A Minibinder for a Helix-Turn-Helix Protein from Faecalibacillus intestinalis

A phenylalanine near the tail of the target marked one end of our site, a largely helical surface where nonpolar side chains lay among charged ones. The target was a helix-turn-helix domain-containing protein from Faecalibacillus intestinalis, or possibly one domain of it, and the binder was a 94-residue miniprotein. Everything we will say about binding came from computed structures of the complex and computed assessments of their interfaces, with nothing measured.

The target sequence: MSDDVRNIFQNNLLKYLKINGKTQTDISRDLNISLTTVSGWYHGINFPRPDKMQLLADYFHVNVEDLIREKNDSSIIESKKEKTIRAIRRASDNMTDEDLDKMIDLLSIAFKEAFNENEK

The starting binder: SPGLSEAERRRRLIRKLKNKAYSRIAKIEAALNELKRLDPANRAKYERELRELRRKRRAIEREESIERLRQFLRELLVMYAEKLWDIVIVRARQ

Computed backbone of the complex, before any changes:
């Protein structure tokens, strides 16, 4: 129903603002939408119409479904994965054989440190 | 190295690149085996990926183009990064 979807959208808006380093004012300025309207979305008072929903999806580089579907921490990490892997693939085109070896080693170290911190 | 023919230098480079590929494959295999342990509900998926990795190893064994071997090495870097991230994701779900 509308209220459930509105709360899901509110939570997703907060998450995507944080991920992208944006504020309500940034959305208002960048998309030419009144700050009152953006504030209503941010505080869970209102829900955007389909045209505004598509503008937000484009702004955050996601699909409309990503804004109205419930997210958990795993979904956020999966989004970071895809961005990171794309960056690595692009960078690898310009790396020497030695740079690739260093990247393999750095990845191995980062993985070990994440596990060791969690196991304390 | 002084004294080596061009053909000998090429053969040494190809061997070096293949050995790097085998090392990266071993790292990816270790990550997939860890995923099977952490995420047994998806064991069949990880086993399919291991079979695909074995096919890629056989293609690398037969490869003689330096440029194609370097392409394989870049692909293996990306695959390794993907599997390490998958471990992070599986851990976050627990």
């Amino acid at each position: 129903m509308s209220d459930d979807v509105r709360n899901i959208f509110q939570n997703n808006l907060l998450k995507y603002l944080k991920i992208n380093g944006k504020t309500q004012t940034d959305i208002s300025r960048d998309l030419n939408i009144s700050l009152t309207t953006v504030s209503g979305w941010y505080h869970g008072i209102n829900f955007p119409r389909p045209d505004k929903m598509q503008l937000l999806a484009d702004y955050f580089h996601v699909n409309v479904e990503d804004l109205i579907r419930e997210k958990n921490d795993s979904s956020i990490i999966e989004s970071k994965k895809e961005k990171t892997i794309r960056a690595i693939r692009r960078a690898s085109d310009n790396m020497t054989d030695e740079d690739l070896d260093k990247m393999i080693d750095l990845l191995s170290i980062a993985f070990k440190e994440a596990f060791n911190e969690n196991e304390k | 190295s002084p004294g080596l023919s061009e053909a000998e230098r090429r053969r040494r480079l190809i061997r070096k690149l293949k050995n790097k590929a085998y090392s990266r494959i071993a790292k990816i295999e270790a990550a997939l085996n860890e995923l099977k342990r952490l995420d047994p509900a998806n064991r069949a998926k990880y086993e399919r990926e291991l079979r695909e990795l074995r096919r890629k190893r056989r293609a690398i064994e037969r490869e003689e183009s330096i440029e194609r071997l370097r392409q394989f090495l870049r692909e293996l870097l990306v695959m390794y990064a993907e599997k390490l991230w998958d471990i992070v994701i599986v851990r976050a779900r627990q």

In the starting model, the binder's third helix ran along the target from Asp97 to Phe115 and also met the stretch from Ser74 to Ser92. Its first helix added contacts with the target's Asp101 and Ile104. At each step, a script mutated the best binder so far, which we will call the parent.

Step 1. We began with L84I and I87L in the third helix, where Leu84 lay against the target's Leu107 and Phe111, and Ile87 against Phe115. The complex was predicted to form about as readily as before, so the parent stayed. Ile84 kept both partners and Leu87 added Phe111, while a salt bridge to the target's Arg89 was lost elsewhere. This aromatic patch apparently accepted an exchange of similarly sized aliphatic side chains.

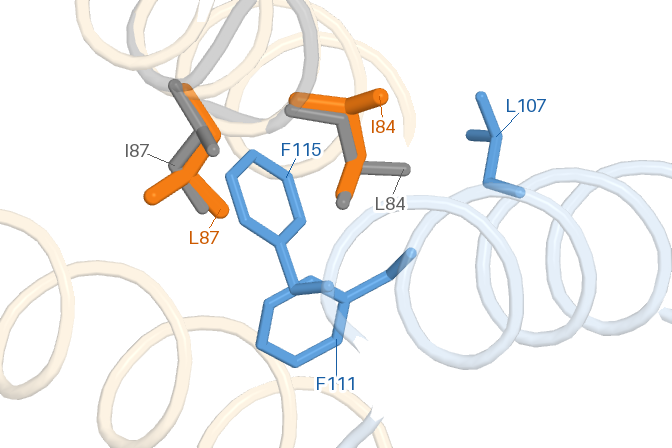
L84I and I87L by the target's Leu107, Phe111 and Phe115, with the old binder laid onto the new pose; old side chains are gray, new ones orange and target residues blue. Dashes in these pictures mark polar contacts in a single prediction; only those that persist from model to model count as bonds in the text.

Step 2. Next came R74H and L84F, both in the third helix. Arg74 had rested on the target's Ser92 and Leu100, and Leu84 on Leu107 and Phe111. Predicted affinity turned out far lower, and the pair was dropped. The variant could not be placed reliably on the target. Histidine may have been too short, or phenylalanine too bulky, but we could not separate the two.

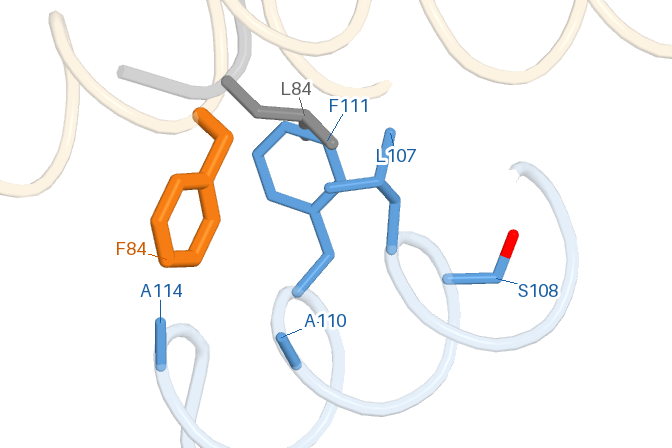
L84F with the target's Leu107, Phe111 and Ala114.

Step 3. R93Y changed the end of the third helix, where arginine touched the target's Ser74 and formed a salt bridge with Glu78. By the prediction, this variant might well bind as tightly as the parent, which we kept. Tyr93 lay against the target's Ile77 and hydrogen-bonded to the backbone of Asp73, perhaps trading one modest set of contacts for another.

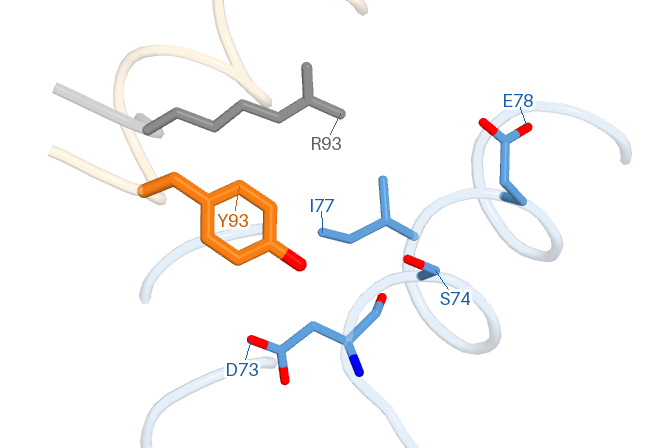
R93Y with the target's Asp73, Ser74, Ile77 and Glu78.

Step 4. L77E replaced a third-helix leucine nestled among the target's Ile88, Met103 and Ile104. Modelled binding strength seemed far lower than the parent's, and the mutation was discarded. No trustworthy pose emerged. A carboxylate among these nonpolar side chains would give up its water with nothing to pair with, the likely cause.

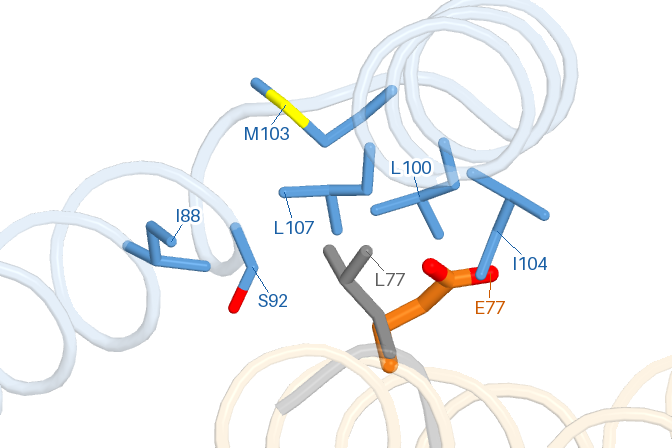
L77E laid onto the earlier design's pose, with the target's Ile88, Met103 and Ile104.

Step 5. R93N again replaced the arginine that met the target's Ser74 and Glu78. The complex was expected to form about as readily, leaving the parent in place. Asn93 only grazed the target's Asp73. Since so little contact did about as well as arginine or tyrosine, this position probably contributed little.

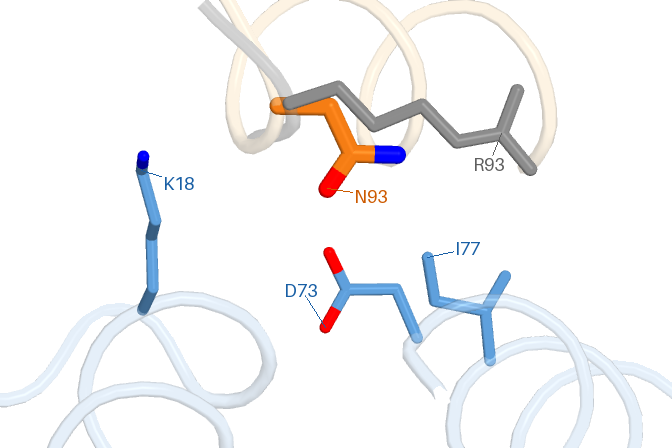
R93N near the target's Asp73 and Ile77, with the old binder laid onto the new pose.

Step 6. R91K altered a third-helix arginine that leaned on the target's Phe115. Computed affinity turned out higher, and this variant became the parent. Lys91 hydrogen-bonded to the backbone of the target's Glu113, and the binder's Arg24 gained contact with Leu100. The charge was unchanged, so the advantage may have lain in how lysine's smaller tip reached a carbonyl near the end of the target's helix.

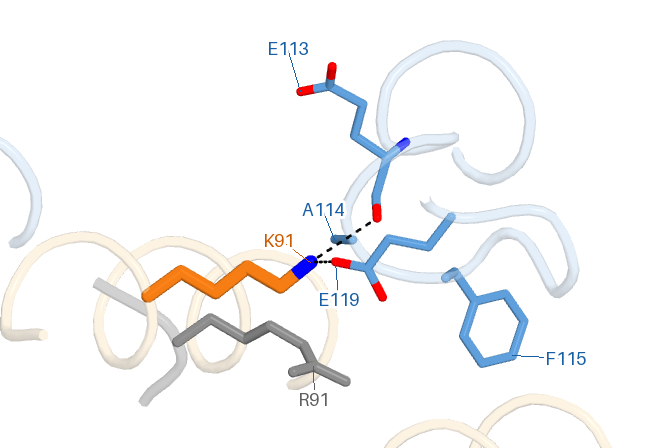
R91K with the target's Glu113, Ala114 and Phe115.

Step 7. Y80F and E82T came together in the third helix. Tyr80 lay on the target's Ile104 and Leu107 and hydrogen-bonded to Ser108, while Glu82 rested against Lys81 and Ile85. The model suggested this variant might well bind far less tightly, and we kept the parent. Phe80 retained its neighbours but lacked the hydroxyl for that bond, and Thr82 scarcely reached its partners. Either loss could have mattered, as could removing a negative charge beside the target's lysine.

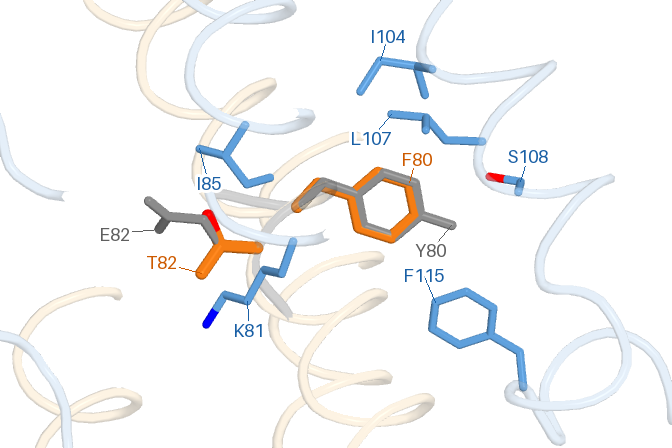
Y80F and E82T with the target's Lys81, Ile85, Ile104, Leu107 and Ser108, the old binder laid onto the new pose.

Step 8. L17E changed a first-helix leucine that only brushed the target's Asp97. Predicted binding strength seemed far below the parent's, so Leu17 stayed. The variant had no dependable pose, which so faint a contact did not explain. Glutamate may have repelled Asp97 or disturbed the binder's own packing.

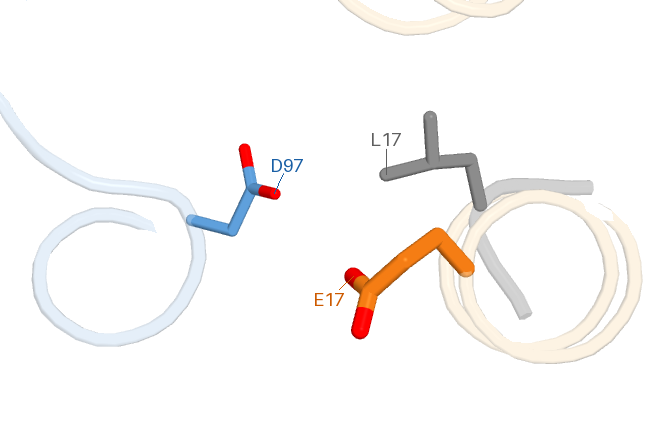
L17E laid onto the earlier design's pose, near the target's Asp97.

Step 9. R24Y replaced a first-helix arginine that lay on the target's Leu100 and Ile104 and formed a salt bridge with Asp101. The complex was predicted to form more readily, and we carried the mutation forward. Tyr24 kept both nonpolar partners and hydrogen-bonded to the side chain and backbone of Asp101. The binder's Leu73 and Leu77 also gained contacts with the target's Leu100 and Met95, respectively. A ring with a polar tip seemed suited to this border between oily and acidic surface.

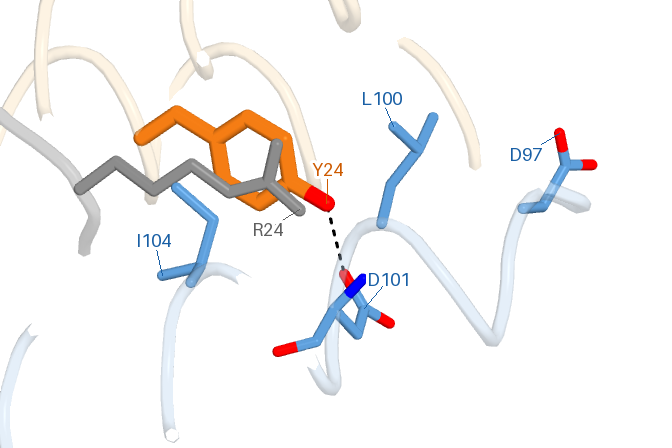
R24Y with the target's Leu100, Asp101 and Ile104.

Step 10. V88L enlarged a third-helix valine touching the target's Ile77 and Phe111. Modelled affinity turned out essentially unchanged, and valine remained. Leu88 held Phe111 but lost Ile77, while nearby contacts shifted both ways. The extra carbon apparently rearranged the packing without improving it.

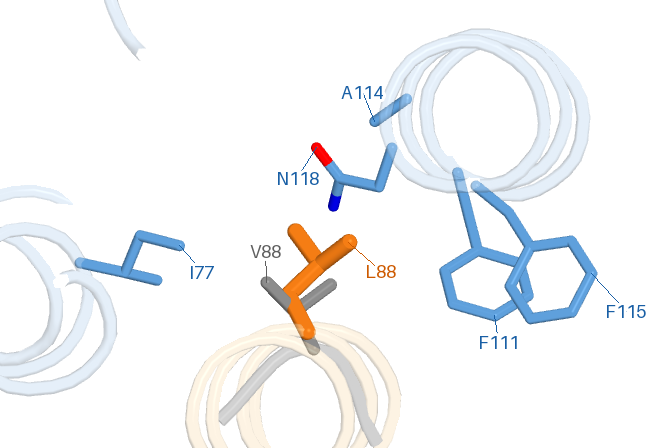
V88L with the target's Ile77 and Phe111.

Step 11. Y24V took out the tyrosine that covered the target's Leu100 and Ile104 and hydrogen-bonded to Asp101. In the prediction, this variant might well bind less tightly than the parent, so tyrosine stayed. Val24 reached only Ile104, and the binder's Leu73 lost the target's Leu100. Nonpolar character alone seemed insufficient here without reach and a polar tip.

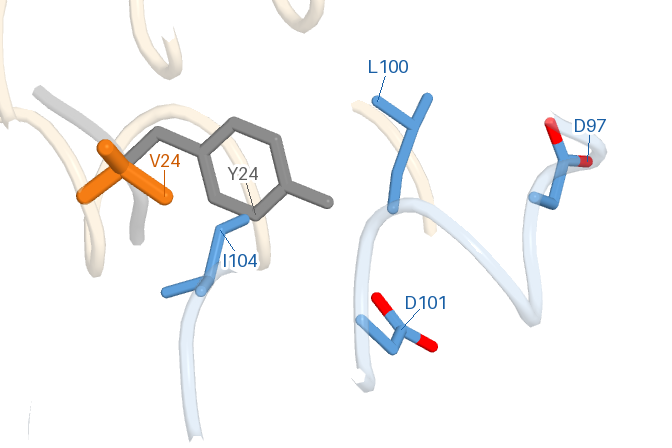
Y24V with the target's Leu100, Asp101 and Ile104.

Step 12. L77E was now paired with Y80M. Leu77 sat among the target's Ile88, Met95, Met103 and Ile104, and Tyr80 met Ile104, Leu107 and Ser108. Computed binding strength seemed far lower, and neither mutation was kept. The model found no convincing placement. Because L77E had done the same by itself in an earlier parent, we learned little about methionine at position 80.

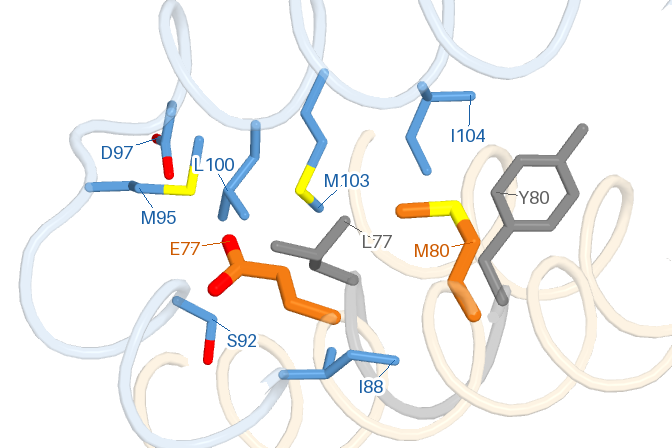
L77E and Y80M with the target's Ile88, Met95, Met103 and Ile104.

Step 13. A31V and E34K changed two first-helix residues, neither in steady contact with the target. The complex was expected to form more readily, and the pair entered the parent. Both new side chains lay against the target's Phe115, and Lys34 also hydrogen-bonded to its backbone and formed a salt bridge with Glu119. Covering that ring and removing an acid near the target's acidic tail could both have helped, though neither mutation was tried alone.

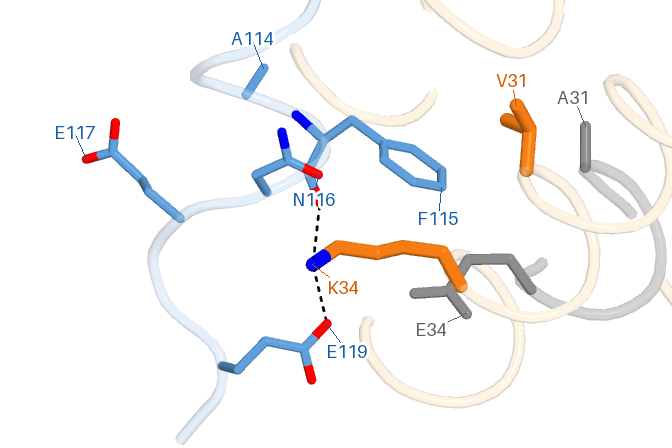
A31V and E34K with the target's Phe115 and Glu119.

Step 14. I87F and K91Y put two rings into the third helix. Ile87 had touched the target's Ala114 and Phe115, and Lys91 by now hydrogen-bonded to the backbone of Ala114. Predicted affinity turned out far lower, so the parent stood. Both rings met Phe115, and Tyr91 reached the target's Pro50, but the bond to Ala114 vanished and the binder's Val31 and Lys34 lost their hold on Phe115. Together, the rings may have crowded out the first helix.

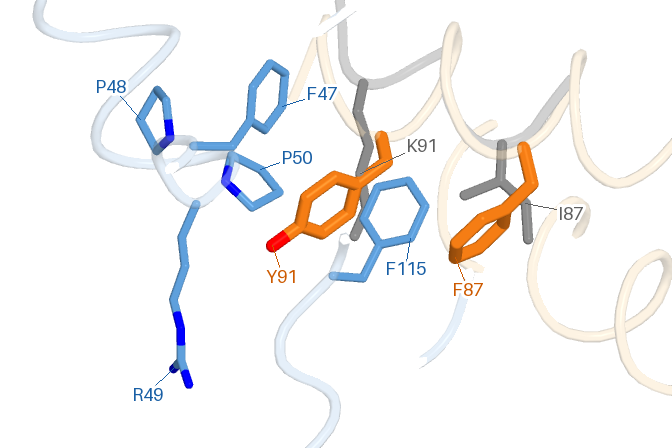
I87F and K91Y with the target's Pro50 and Phe115, the old binder laid onto the new pose.

Step 15. V88L returned in the newer parent, where valine still touched the target's Ile77 and Phe111. Taken alone, it was predicted to bind about as tightly as that parent, and was not adopted. Leu88 again kept only Phe111, suggesting that either aliphatic side chain would serve.

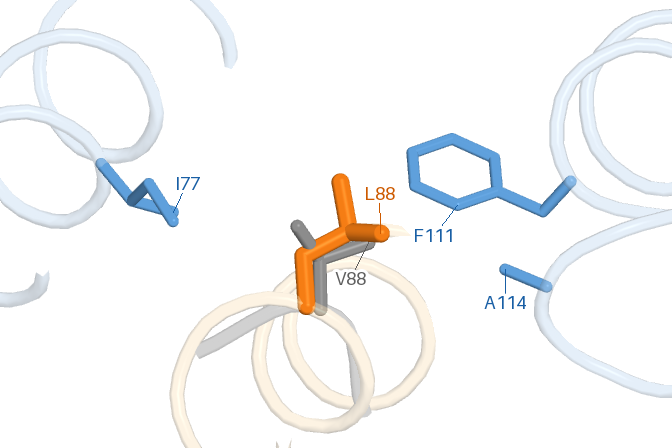
V88L with the target's Ile77, Phe111 and Ala114.

Step 16. L77E also returned, replacing the leucine set among the target's Ile88, Met95, Met103 and Ile104. Modelled binding strength seemed far lower than the parent's, and leucine stayed. Once more no pose was credible. The contacts gained elsewhere apparently could not offset a charge in this nonpolar cluster.

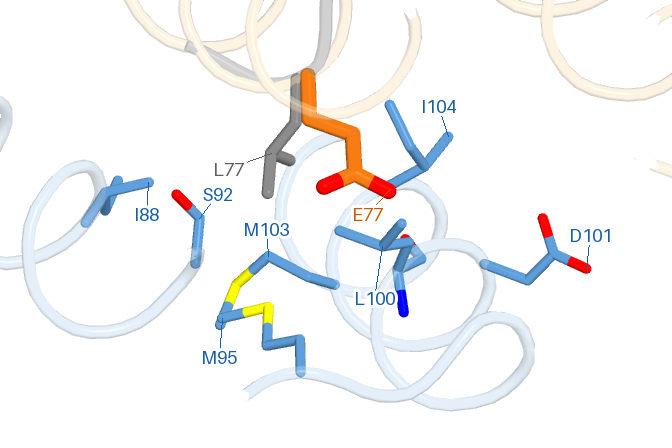
L77E laid onto the earlier design's pose, with the target's Ile88, Met95, Met103 and Ile104.

Step 17. R37Q removed a first-helix arginine that formed a salt bridge with the target's Glu119. The complex was predicted to form about as readily, and the parent was retained. Gln37 made no lasting contact. An ion pair with a loop at the target's tail was probably exposed to water and worth little.

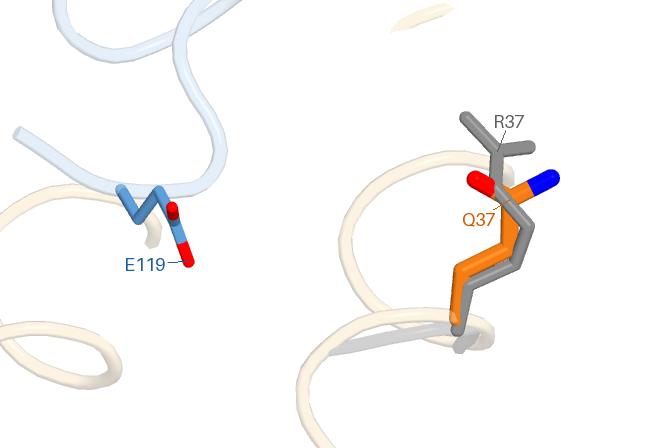
R37Q near the target's Glu119.

Step 18. K34Y replaced the first-helix lysine that lay on the target's Phe115, hydrogen-bonded to its backbone and paired with Glu119. Computed affinity turned out much the same, so lysine remained. Tyr34 lay against both residues and hydrogen-bonded to Glu119. Positive charge thus seemed dispensable when a side chain could still cover the ring and offer a hydrogen bond.

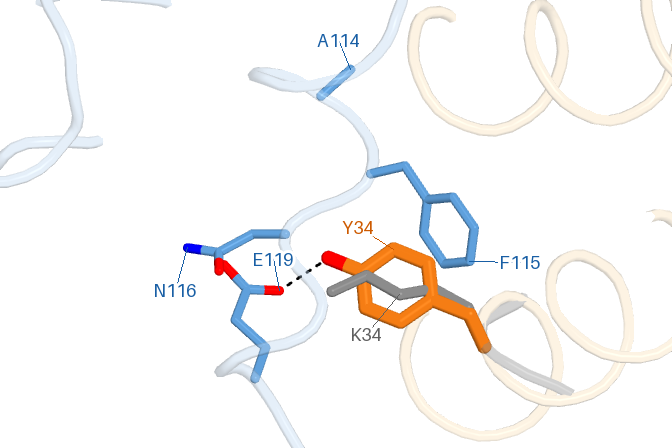
K34Y with the target's Phe115 and Glu119.

The best design was therefore the one from step 13, carrying R24Y, A31V, E34K and R91K. Its interface was modelled with confidence, and it was predicted to bind far better than the starting binder.

Its sequence: SPGLSEAERRRRLIRKLKNKAYSYIAKIEAVLNKLKRLDPANRAKYERELRELRRKRRAIEREESIERLRQFLRELLVMYAEKLWDIVIVKARQ

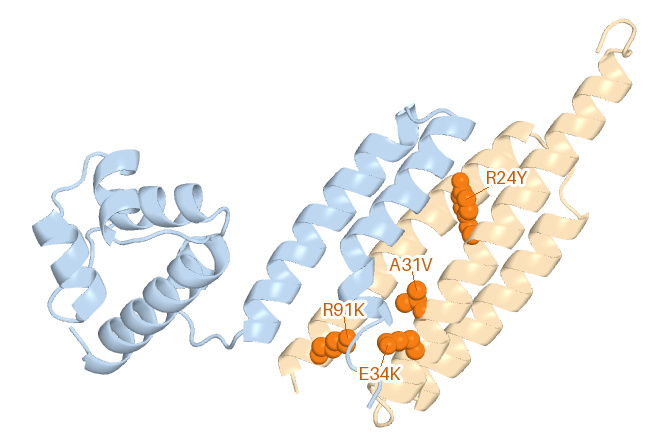
The whole final complex, with the target pale blue, the binder pale orange and the side chains that differ from the start as orange spheres.

So what did this target want? The predictions favored a nonpolar core on the binder's third helix, with Leu77 against the target's Ile88, Met95, Met103 and Ile104, and medium-sized aliphatic side chains at 84, 87 and 88 around Phe111 and Phe115. The binder's Trp85 made broad contact too, though it was never varied. Tyr80 and Glu82 seemed worth keeping, but neither was tested alone.

Around that core, the predictions favored side chains combining a nonpolar body with a hydrogen-bonding tip. These were tyrosine at 24 for the target's Leu100, Asp101 and Ile104, lysine at 91 for the backbone near Ala114, and lysine or tyrosine at 34, alongside Val31, for Phe115 and Glu119. The salt bridges from binder positions 37 and 93 appeared optional. The predictions argued against glutamate at 17 or 77, shrinking position 24 to valine, combining His74 with Phe84, and placing rings at both 87 and 91.